# A Minibinder at the Surface of a Cation Transporter

The starting design was a helical minibinder of 94 residues, directed against a cation transporter from Saccharospirillum salsuginis. The target sequence may represent only one domain of that protein.

Target: MEEKVMSTHHRPGVCAKHRVVRRLNLAPCDHHLRDAALSEIDALIGIDDVSFDDVKQRLTLAYDATRLDIDRLIDILEAHQVPLHNSTWENAKRSYYEFVDDNIKDSSQRPPWSCH

Starting design: SEEELARLRRIIEAMVRAYEREFRKDLTEEERAALEHLLENVDEYSPEELRRLMRRLGRAFEEDYEDDRREMAAFILEQLREVEEFARRRRRRQ

The predicted pose of the binder on its target:
């Protein structure tokens, strides 16, 4: 099935063709710790969107996978003592996200490379 | 490379097992059987079929269907059927 690609305004440093969306379930923690971690993530070059669903306890991250990757973002969360929900589902999600990030980075190294 | 294919198989297996475990109460017998068939036969898929599985199954992690468990089950079954049809055509040529 063909997905529609809408030309939209993205933050500086984000290329639409390398933009990925990740959804991480968080374990309960002090919202001040979470807010601090999300503020640091939101300031990164390559991030396009950071949002948190308080009901689902789910963090949604959109970023340029040539500039950032899920492991770096999770490292920031862990450094702020923001725990991820621990399950086989979340572990499989992370493995999939890492694979996609790696593929995007590998393909972006081929000349000529252009962001559109 | 053989290393990339092994990684693909491991991730696909992890995704399928995670789905079975996470959605155990929401799967029909047919859906469970389809996932188990995939796990039993993962080594028989070609590199192209593994990449198709990765892309199609991974959509479950990129879309916001986690809260509609029946929709996710139907989505996964549809993806498996499409890859199995592709694989079936390859085997007939052999």
């Amino acid at each position: 099935m063909e997905e529609k690609v809408m030309s939209t305004h993205h933050r500086p440093g984000v290329c639409a063709k390398h933009r990925v969306v990740r959804r991480l379930n968080l374990a309960p923690c002090d919202h001040h710790l979470r807010d601090a971690a999300l503020s640091e993530i939101d300031a990164l070059i390559g991030i396009d969107d950071v949002s948190f669903d308080d009901v689902k306890q789910r963090l949604t991250l959109a970023y340029d996978a040539t500039r950032l990757d899920i492991d770096r973002l999770i490292d920031i969360l862990e450094a702020h003592q923001v725990p991820l929900h621990n399950s086989t589902w979340e572990n499989a999600k992370r493995s999939y996200y890492e694979f996609v990030d790696d593929n995007i980075k590998d393909s972006s190294q081929r000349p000529p490379w252009s962001c559109h | 490379s053989e290393e990339e294919l092994a990684r693909l198989r491991r991730i696909i297996e992890a995704m399928v097992r995670a789905y079975e475990r996470e959605f155990r109460k929401d799967l029909t017998e047919e859906e469970r059987a389809a996932l188990e068939h995939l796990l039993e036969n993962v080594d028989e898929y070609s590199p192209e079929e593994l990449r198709r599985l990765m892309r199609r199954l991974g959509r479950a992690f990129e879309e916001d269907y986690e809260d509609d468990r029946r929709e996710m089950a139907a989505f996964i079954l549809e993806q498996l059927r499409e890859v199995e049809e592709f694989a079936r055509r390859r085997r007939r040529r052999q």

All structures and outcomes described here were computed from models of the interface, and none was measured.

The binder lay against a helical stretch of the target bearing Trp89, Tyr96 and Phe99. From its first helix, Arg7, Leu8 and Ile11 met target Phe99, while Ala18, Tyr19, Glu22 and Phe23 gathered around target Trp89. Its third helix supplied Met54, Phe61 and Glu62, and the loop beyond presented Glu66 and Asp67 to a basic patch formed by target Lys56, Arg58 and Lys93.

Each variant carried substitutions in the binder and was compared with the current lead, initially the starting design.

## 1. Arginine 59 to leucine, aspartate 67 to valine

Binder Arg59 only grazed target Tyr96, whereas Asp67 formed salt bridges with target Lys56 and Arg58. The substitutions were predicted to disfavor complex formation strongly.

The variant could not be placed reliably on the target. Valine cannot pair with a basic patch, which may explain the decline, although the loss of Arg59 could also have contributed.

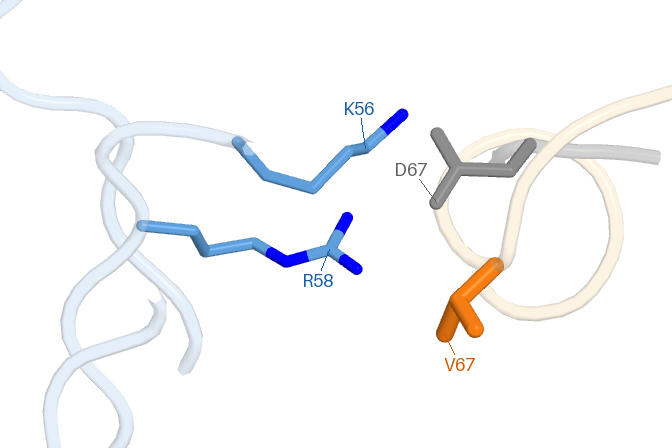
Aspartate 67 to valine beside target Lys56 and Arg58, with the old side chain gray, the new one orange and target residues blue, as in all close-ups. In every panel, a dashed line is a polar contact in that particular model; some don't hold up in repeat predictions, and the text doesn't count them.

## 2. Arginine 7 to glutamate, glutamate 66 to asparagine

Binder Arg7 rested on target Phe99 and paired with Asp102. Glu66 formed salt bridges with target Arg58 and Lys93 and a hydrogen bond with Trp89. The computed verdict was that the substitutions destabilized binding.

Glu7 still reached Phe99, but Asn66 merely brushed target Lys56, and binder Ile11 lost contact with target Ser95. Both positions had given up complementary charges, a plausible cause of the decline.

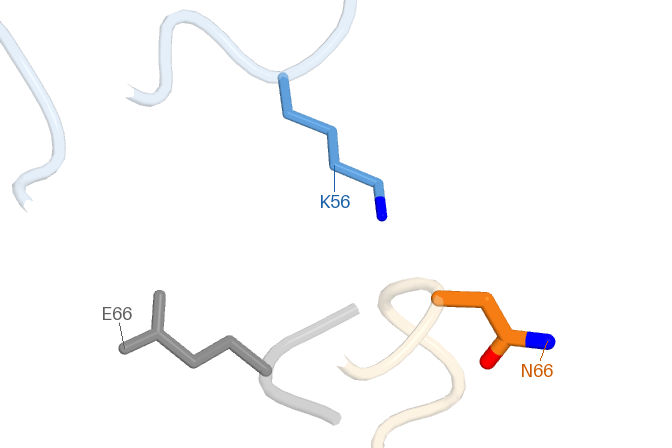
Glutamate 66 to asparagine near target Lys56, with the old binder laid onto the new pose.

## 3. Leucine 8 to methionine, glutamate 22 to arginine

Binder Leu8 lay against target Phe99, and binder Glu22 against target Trp89. With both changed, the predicted outcome for binding was an improvement, and this variant became the current lead.

Met8 and Arg22 kept the same partners, and binder Glu66 gained packing against Trp89. Flexible methionine adapts well to an aromatic ring, and arginine can lay its positive charge over an indole. Either might have helped.

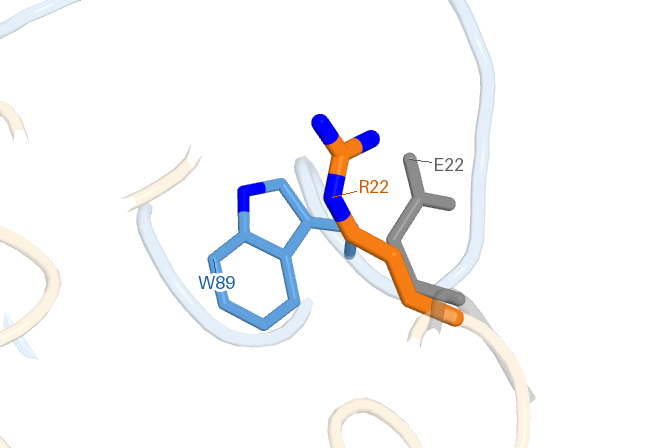
Glutamate 22 to arginine beside target Trp89.

## 4. Arginine 7 to glutamate, glutamate 63 to lysine

Binder Arg7 contacted target Phe99 and Asp102, while Glu63 lightly touched target Arg23. For this variant, predicted affinity declined sharply.

Glu7 lost the salt bridge, and Lys63 found no stable partner. Binder Phe61 also parted from target Tyr97, and Glu62 from target Arg22. Each reversal put a charge near a target residue of the same sign, so repulsion may have unsettled the interface.

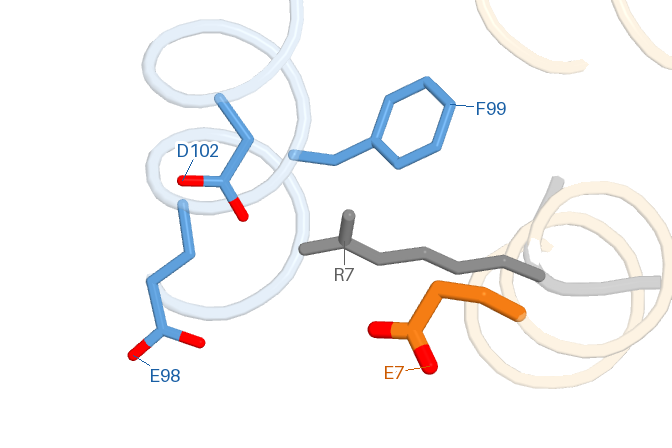
Arginine 7 to glutamate near target Glu98, Phe99 and Asp102.

## 5. Tyrosine 19 to phenylalanine, phenylalanine 61 to leucine

Binder Tyr19 leaned on target Trp89. Phe61 spanned target Trp89, Ala92, Lys93, Tyr96 and Tyr97. The variant showed poorer binding in the prediction.

Phe19 retained its contact, but Leu61 reached only Trp89 and Lys93, and binder Met15 and Glu62 lost contacts with Tyr96. Leucine probably covered this broad surface less well than a ring, though the missing hydroxyl at position 19 may also have mattered.

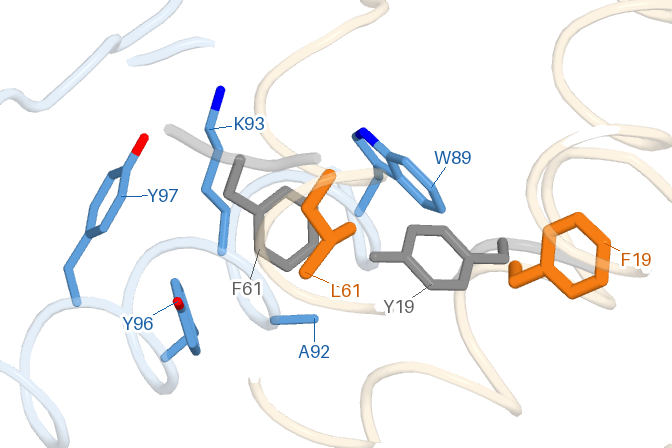
Phenylalanine 61 to leucine and tyrosine 19 to phenylalanine, with target Trp89, Ala92, Lys93, Tyr96 and Tyr97.

## 6. Phenylalanine 61 to glutamate, glutamate 62 to tryptophan

Binder Phe61 covered the surface between target Trp89 and Tyr97. Glu62 paired with target Arg22 and made hydrogen bonds involving Arg23 and Tyr96. In the model, the substitutions strongly disfavored complex formation.

No dependable binding arrangement emerged. A carboxylate on a largely nonpolar surface would be costly to strip of water, and the effect of the tryptophan could not be separated from that likely penalty.

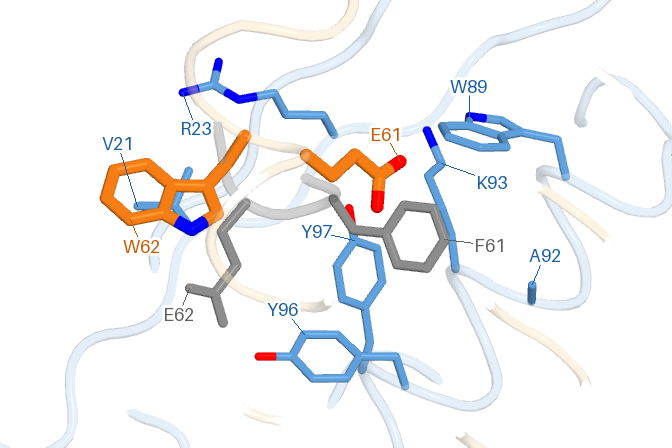
Phenylalanine 61 to glutamate and glutamate 62 to tryptophan, laid onto the earlier pose near target Arg23, Trp89, Tyr96 and Tyr97.

## 7. Methionine 54 to alanine, glutamate 63 to glycine

Binder Met54 nestled against target Tyr96 and Phe99, and Glu63 skimmed target Arg23. The substitutions were computed to be highly destabilizing for binding.

Ala54 scarcely reached either ring, Gly63 remained marginal, and binder Asp64 lost contacts with target Arg23 and Lys56. Shortening the methionine presumably left a gap, while glycine may have loosened the third helix.

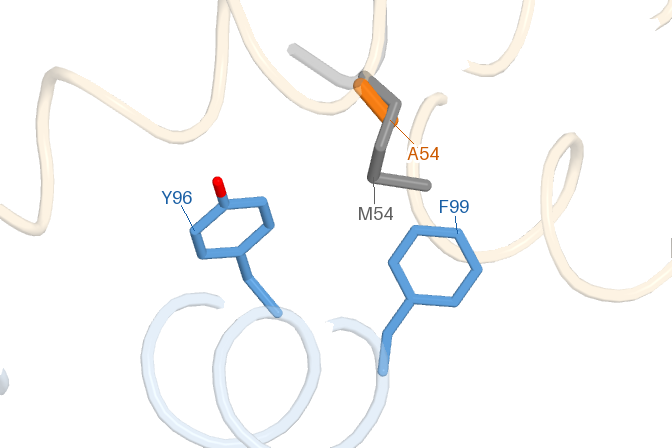
Methionine 54 to alanine beside target Tyr96 and Phe99.

## 8. Alanine 18 to valine, phenylalanine 61 to glutamate

Binder Ala18 sat against target Trp89, which Phe61 also contacted along with Tyr96 and its neighbors. The expected result of changing both was a steep decline in binding.

The model again found no convincing placement. Glutamate 61 was common to this variant and variant 6, implicating the exchange of a ring for a charge, although valine might also have crowded Trp89.

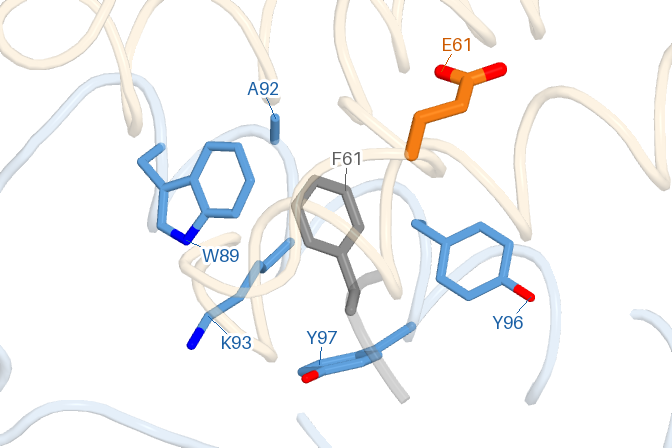
Phenylalanine 61 to glutamate, laid onto the earlier pose near target Trp89, Ala92, Lys93, Tyr96 and Tyr97.

## 9. Glutamate 4 to histidine, arginine 21 to methionine

Binder Glu4 touched target Phe99, and Arg21 had only glancing contact with target Thr88. For this variant, predicted affinity held roughly steady, and the current lead was retained.

His4 stayed against Phe99, and Met21 settled more fully onto Thr88. These positions lay at opposite margins of the helical site, where side-chain identity may have mattered less.

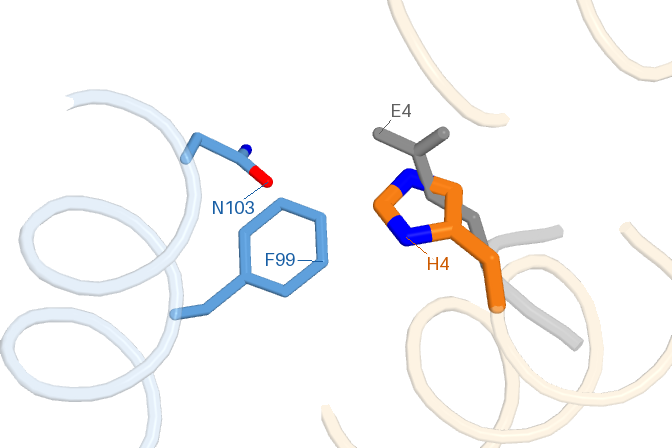
Glutamate 4 to histidine near target Phe99 and Asn103.

## 10. Arginine 7 to isoleucine, glutamate 66 to glycine

Binder Arg7 paired with target Asp102. Glu66 made salt bridges to target Arg58 and Lys93 and hydrogen bonds to Asn25 and Trp89, though it lay near the like-charged Glu90. The variant showed much poorer modelled binding.

Ile7 kept only the contact with target Phe99, Gly66 hardly engaged the basic patch, and binder Asp67 lost target Lys56. As in variant 2, nonpolar contact apparently could not make up for the missing ion pairs.

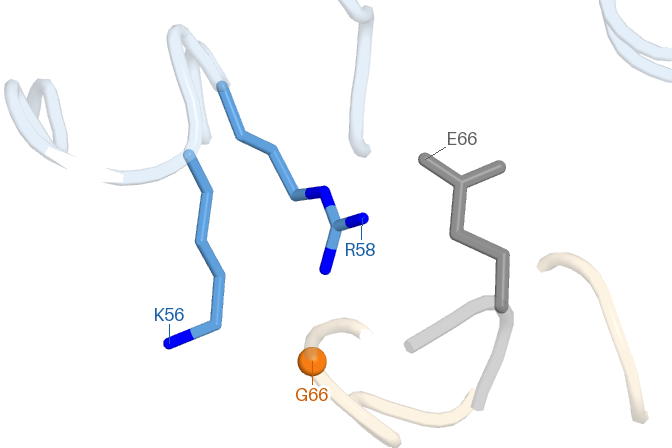
Glutamate 66 to glycine near target Lys56 and Arg58, with the old binder laid onto the new pose.

## 11. Methionine 8 to tyrosine, glutamate 62 to tyrosine

Binder Met8 rested on target Phe99, and Glu62 engaged target Arg22, Arg23 and Tyr96. The substitutions were predicted to favor complex formation, and this variant became the current lead.

Tyr8 remained against Phe99. Tyr62 lay across target Trp89, Ala92, Lys93 and Tyr96 and hydrogen-bonded to the backbone of Trp89, while binder Glu63 took over packing and hydrogen bonding with Tyr96. Binder Glu4, Ile11 and Phe61 each ceded some contact. A ring with a polar tip seemed well suited to this surface, although Tyr8 may have shared the credit.

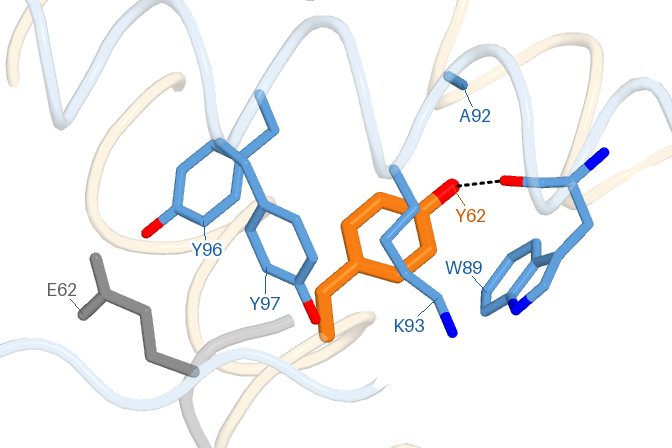
Glutamate 62 to tyrosine beside target Trp89, Ala92, Lys93, Tyr96 and Tyr97, with the old binder laid onto the new pose.

## 12. Tyrosine 19 to valine, arginine 59 to serine

Binder Tyr19 abutted target Trp89, and Arg59 just reached target Tyr96. The computed verdict was severe destabilization of binding.

Val19 largely withdrew from Trp89. Ser59 made a backbone hydrogen bond with Tyr96, and binder Arg7 gained a salt bridge to target Glu98, but these evidently did not compensate. Reduced cover of the tryptophan was one likely cause.

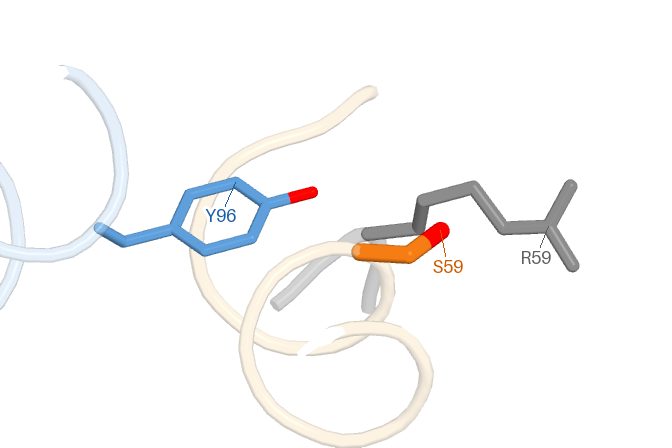
Arginine 59 to serine near target Tyr96.

## 13. Tyrosine 19 to phenylalanine, glutamate 63 to glutamine

Binder Tyr19 contacted target Trp89, while Glu63 lay against target Tyr96 and hydrogen-bonded to it. The predicted consequence for binding was a decline.

Phe19 only brushed Trp89, and Gln63 only brushed target Arg23. Binder Ala60 and Phe61 gained contacts, but Tyr62 lost its hold on target Trp89 and Ala92. These chemically modest substitutions appeared sufficient to shift the third helix.

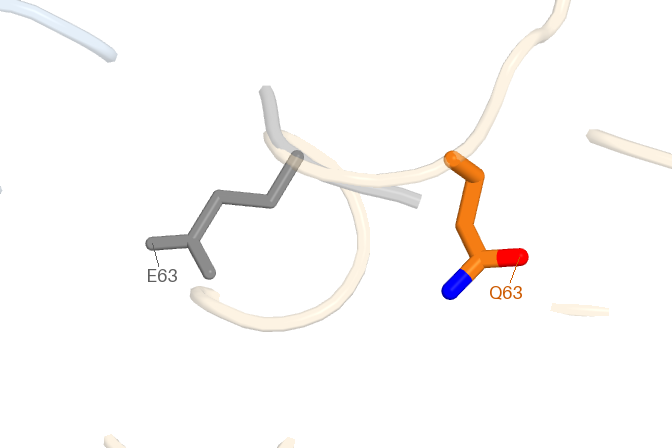
Glutamate 63 to glutamine, with the old binder laid onto the new pose and no target residue close enough to be drawn.

## 14. Arginine 59 to valine, glutamate 63 to glutamine

Both binder residues faced target Tyr96, Arg59 marginally and Glu63 through packing and a hydrogen bond. For this variant, modelled affinity fell steeply.

The complex had no reliably defined geometry. Replacement of Arg59 had also accompanied large predicted losses in variants 1 and 12, which its slight contact did not explain. It may have supported the binder's own structure, but it was never changed alone.

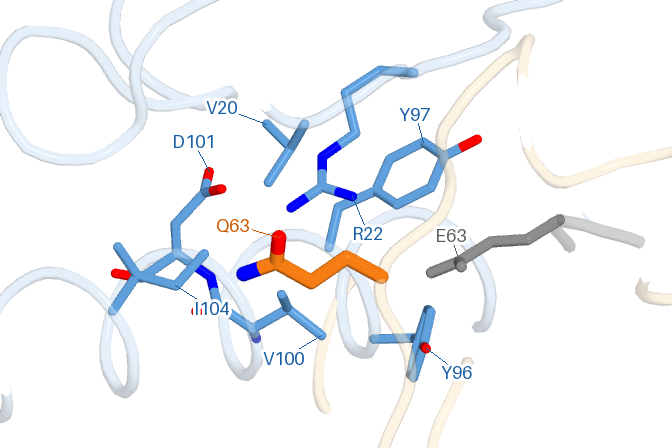
Glutamate 63 to glutamine, laid onto the earlier pose near target Arg22, Tyr96, Tyr97 and Val100.

## 15. Isoleucine 11 to threonine, tyrosine 62 to glutamate

Binder Ile11 fitted against target Ser95 and Phe99, and Tyr62 stretched from target Trp89 to Tyr96. The variant showed far poorer predicted binding.

The smaller, more polar Thr11 made only faint contacts. Glu62 returned to Tyr96 and target Arg23, and binder Glu63 lost Tyr96. Although binder Phe61 regained target Ala92 and Lys93, both substitutions had removed nonpolar surface, which probably outweighed that recovery.

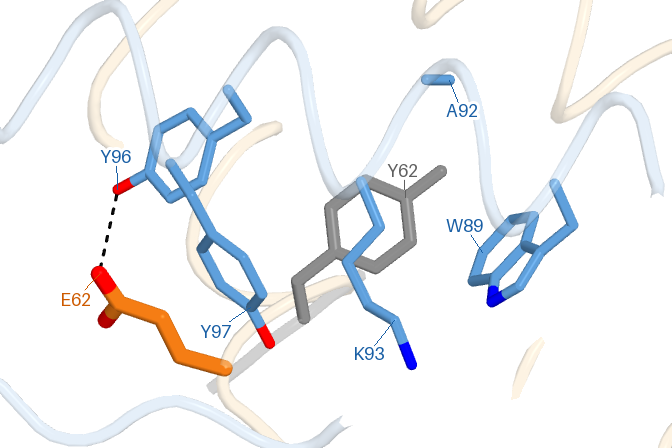
Tyrosine 62 to glutamate beside target Trp89, Ala92, Lys93, Tyr96 and Tyr97.

## 16. Tyrosine 19 to phenylalanine, glutamate 63 to aspartate

Binder Tyr19 adjoined target Trp89, and Glu63 engaged target Tyr96. The substitutions were expected to disfavor complex formation heavily.

Phe19 and Asp63 made only marginal contacts, binder Tyr62 lost Trp89, and Ile11 lost target Ser95. This variant differed from variant 13 only at position 63 and suffered the larger decline. Charge alone therefore seemed insufficient there, and glutamate's length or greater helix propensity probably mattered.

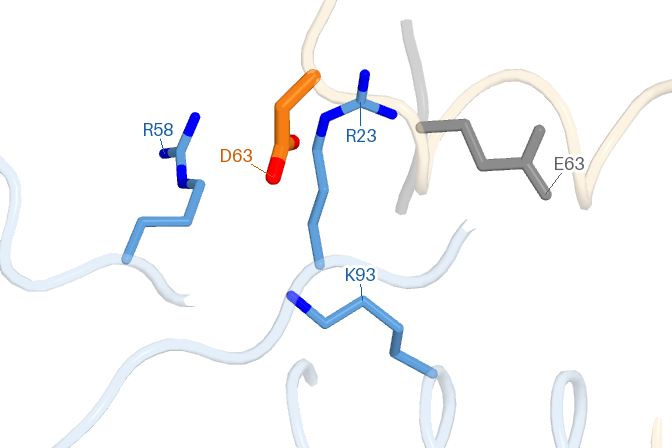
Glutamate 63 to aspartate near target Arg23, Arg58 and Lys93, with the old binder laid onto the new pose.

## 17. Tyrosine 62 to glutamate, glutamate 85 to alanine

Binder Tyr62 contacted target Trp89, Ala92, Lys93 and Tyr96, whereas Glu85, in the fourth helix, had no consistent target partner. The computed effect on binding was strongly destabilizing.

Glu62 engaged only Tyr96, binder Glu63 lost that residue, and Phe61 recovered some packing. Because Ala85 also stayed clear of the target, the decline most likely reflected the loss of Tyr62.

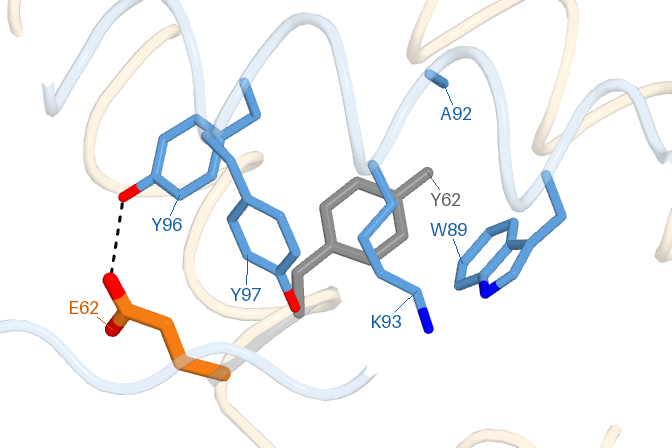
Tyrosine 62 to glutamate among target Trp89, Ala92, Lys93, Tyr96 and Tyr97.

## What the predictions favored

Variant 11 was the best design overall, with a confidently modelled interface and far better predicted binding than the starting design. It carried leucine 8 to tyrosine (by way of methionine), glutamate 22 to arginine and glutamate 62 to tyrosine.

Final design: SEEELARYRRIIEAMVRAYERRFRKDLTEEERAALEHLLENVDEYSPEELRRLMRRLGRAFYEDYEDDRREMAAFILEQLREVEEFARRRRRRQ

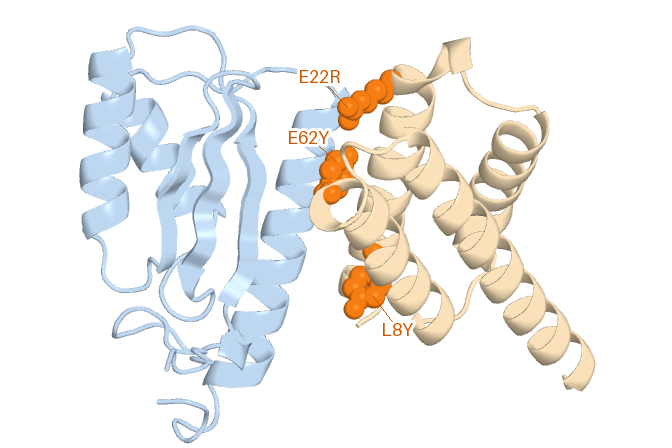
The final complex, with the target pale blue, the binder pale orange and side chains that differ from the start as orange spheres.

The predictions favored broad cover of the target's exposed aromatic rings. Target Trp89 was enclosed by binder Ala18, Tyr19, Arg22, Phe23, Phe61, Tyr62 and Met72. Tyr62 had the clearest support, combining a ring that extended to target Tyr96 with a hydrogen bond to the target backbone. Tyr96 was also served by binder Met15, Met54 and the long, hydrogen-bonding Glu63, while target Phe99 suited bulky side chains such as binder Tyr8, Ile11 and Met54.

Around this core, the models preferred complementary charges: binder Arg7 opposite target Asp102, and Glu66 and Asp67 opposite target Lys56, Arg58 and Lys93. Binder positions 4 and 21 appeared tolerant.

Since substitutions came in pairs, individual assignments remained inferences. With that reservation, the predictions argued against removing or reversing those charges, shrinking residues 11, 19, 54 or 61, placing glutamate at 61 or in place of Tyr62, and replacing Arg59 or Glu63. Even seemingly conservative exchanges at positions 19 and 63 accompanied poorer predicted binding.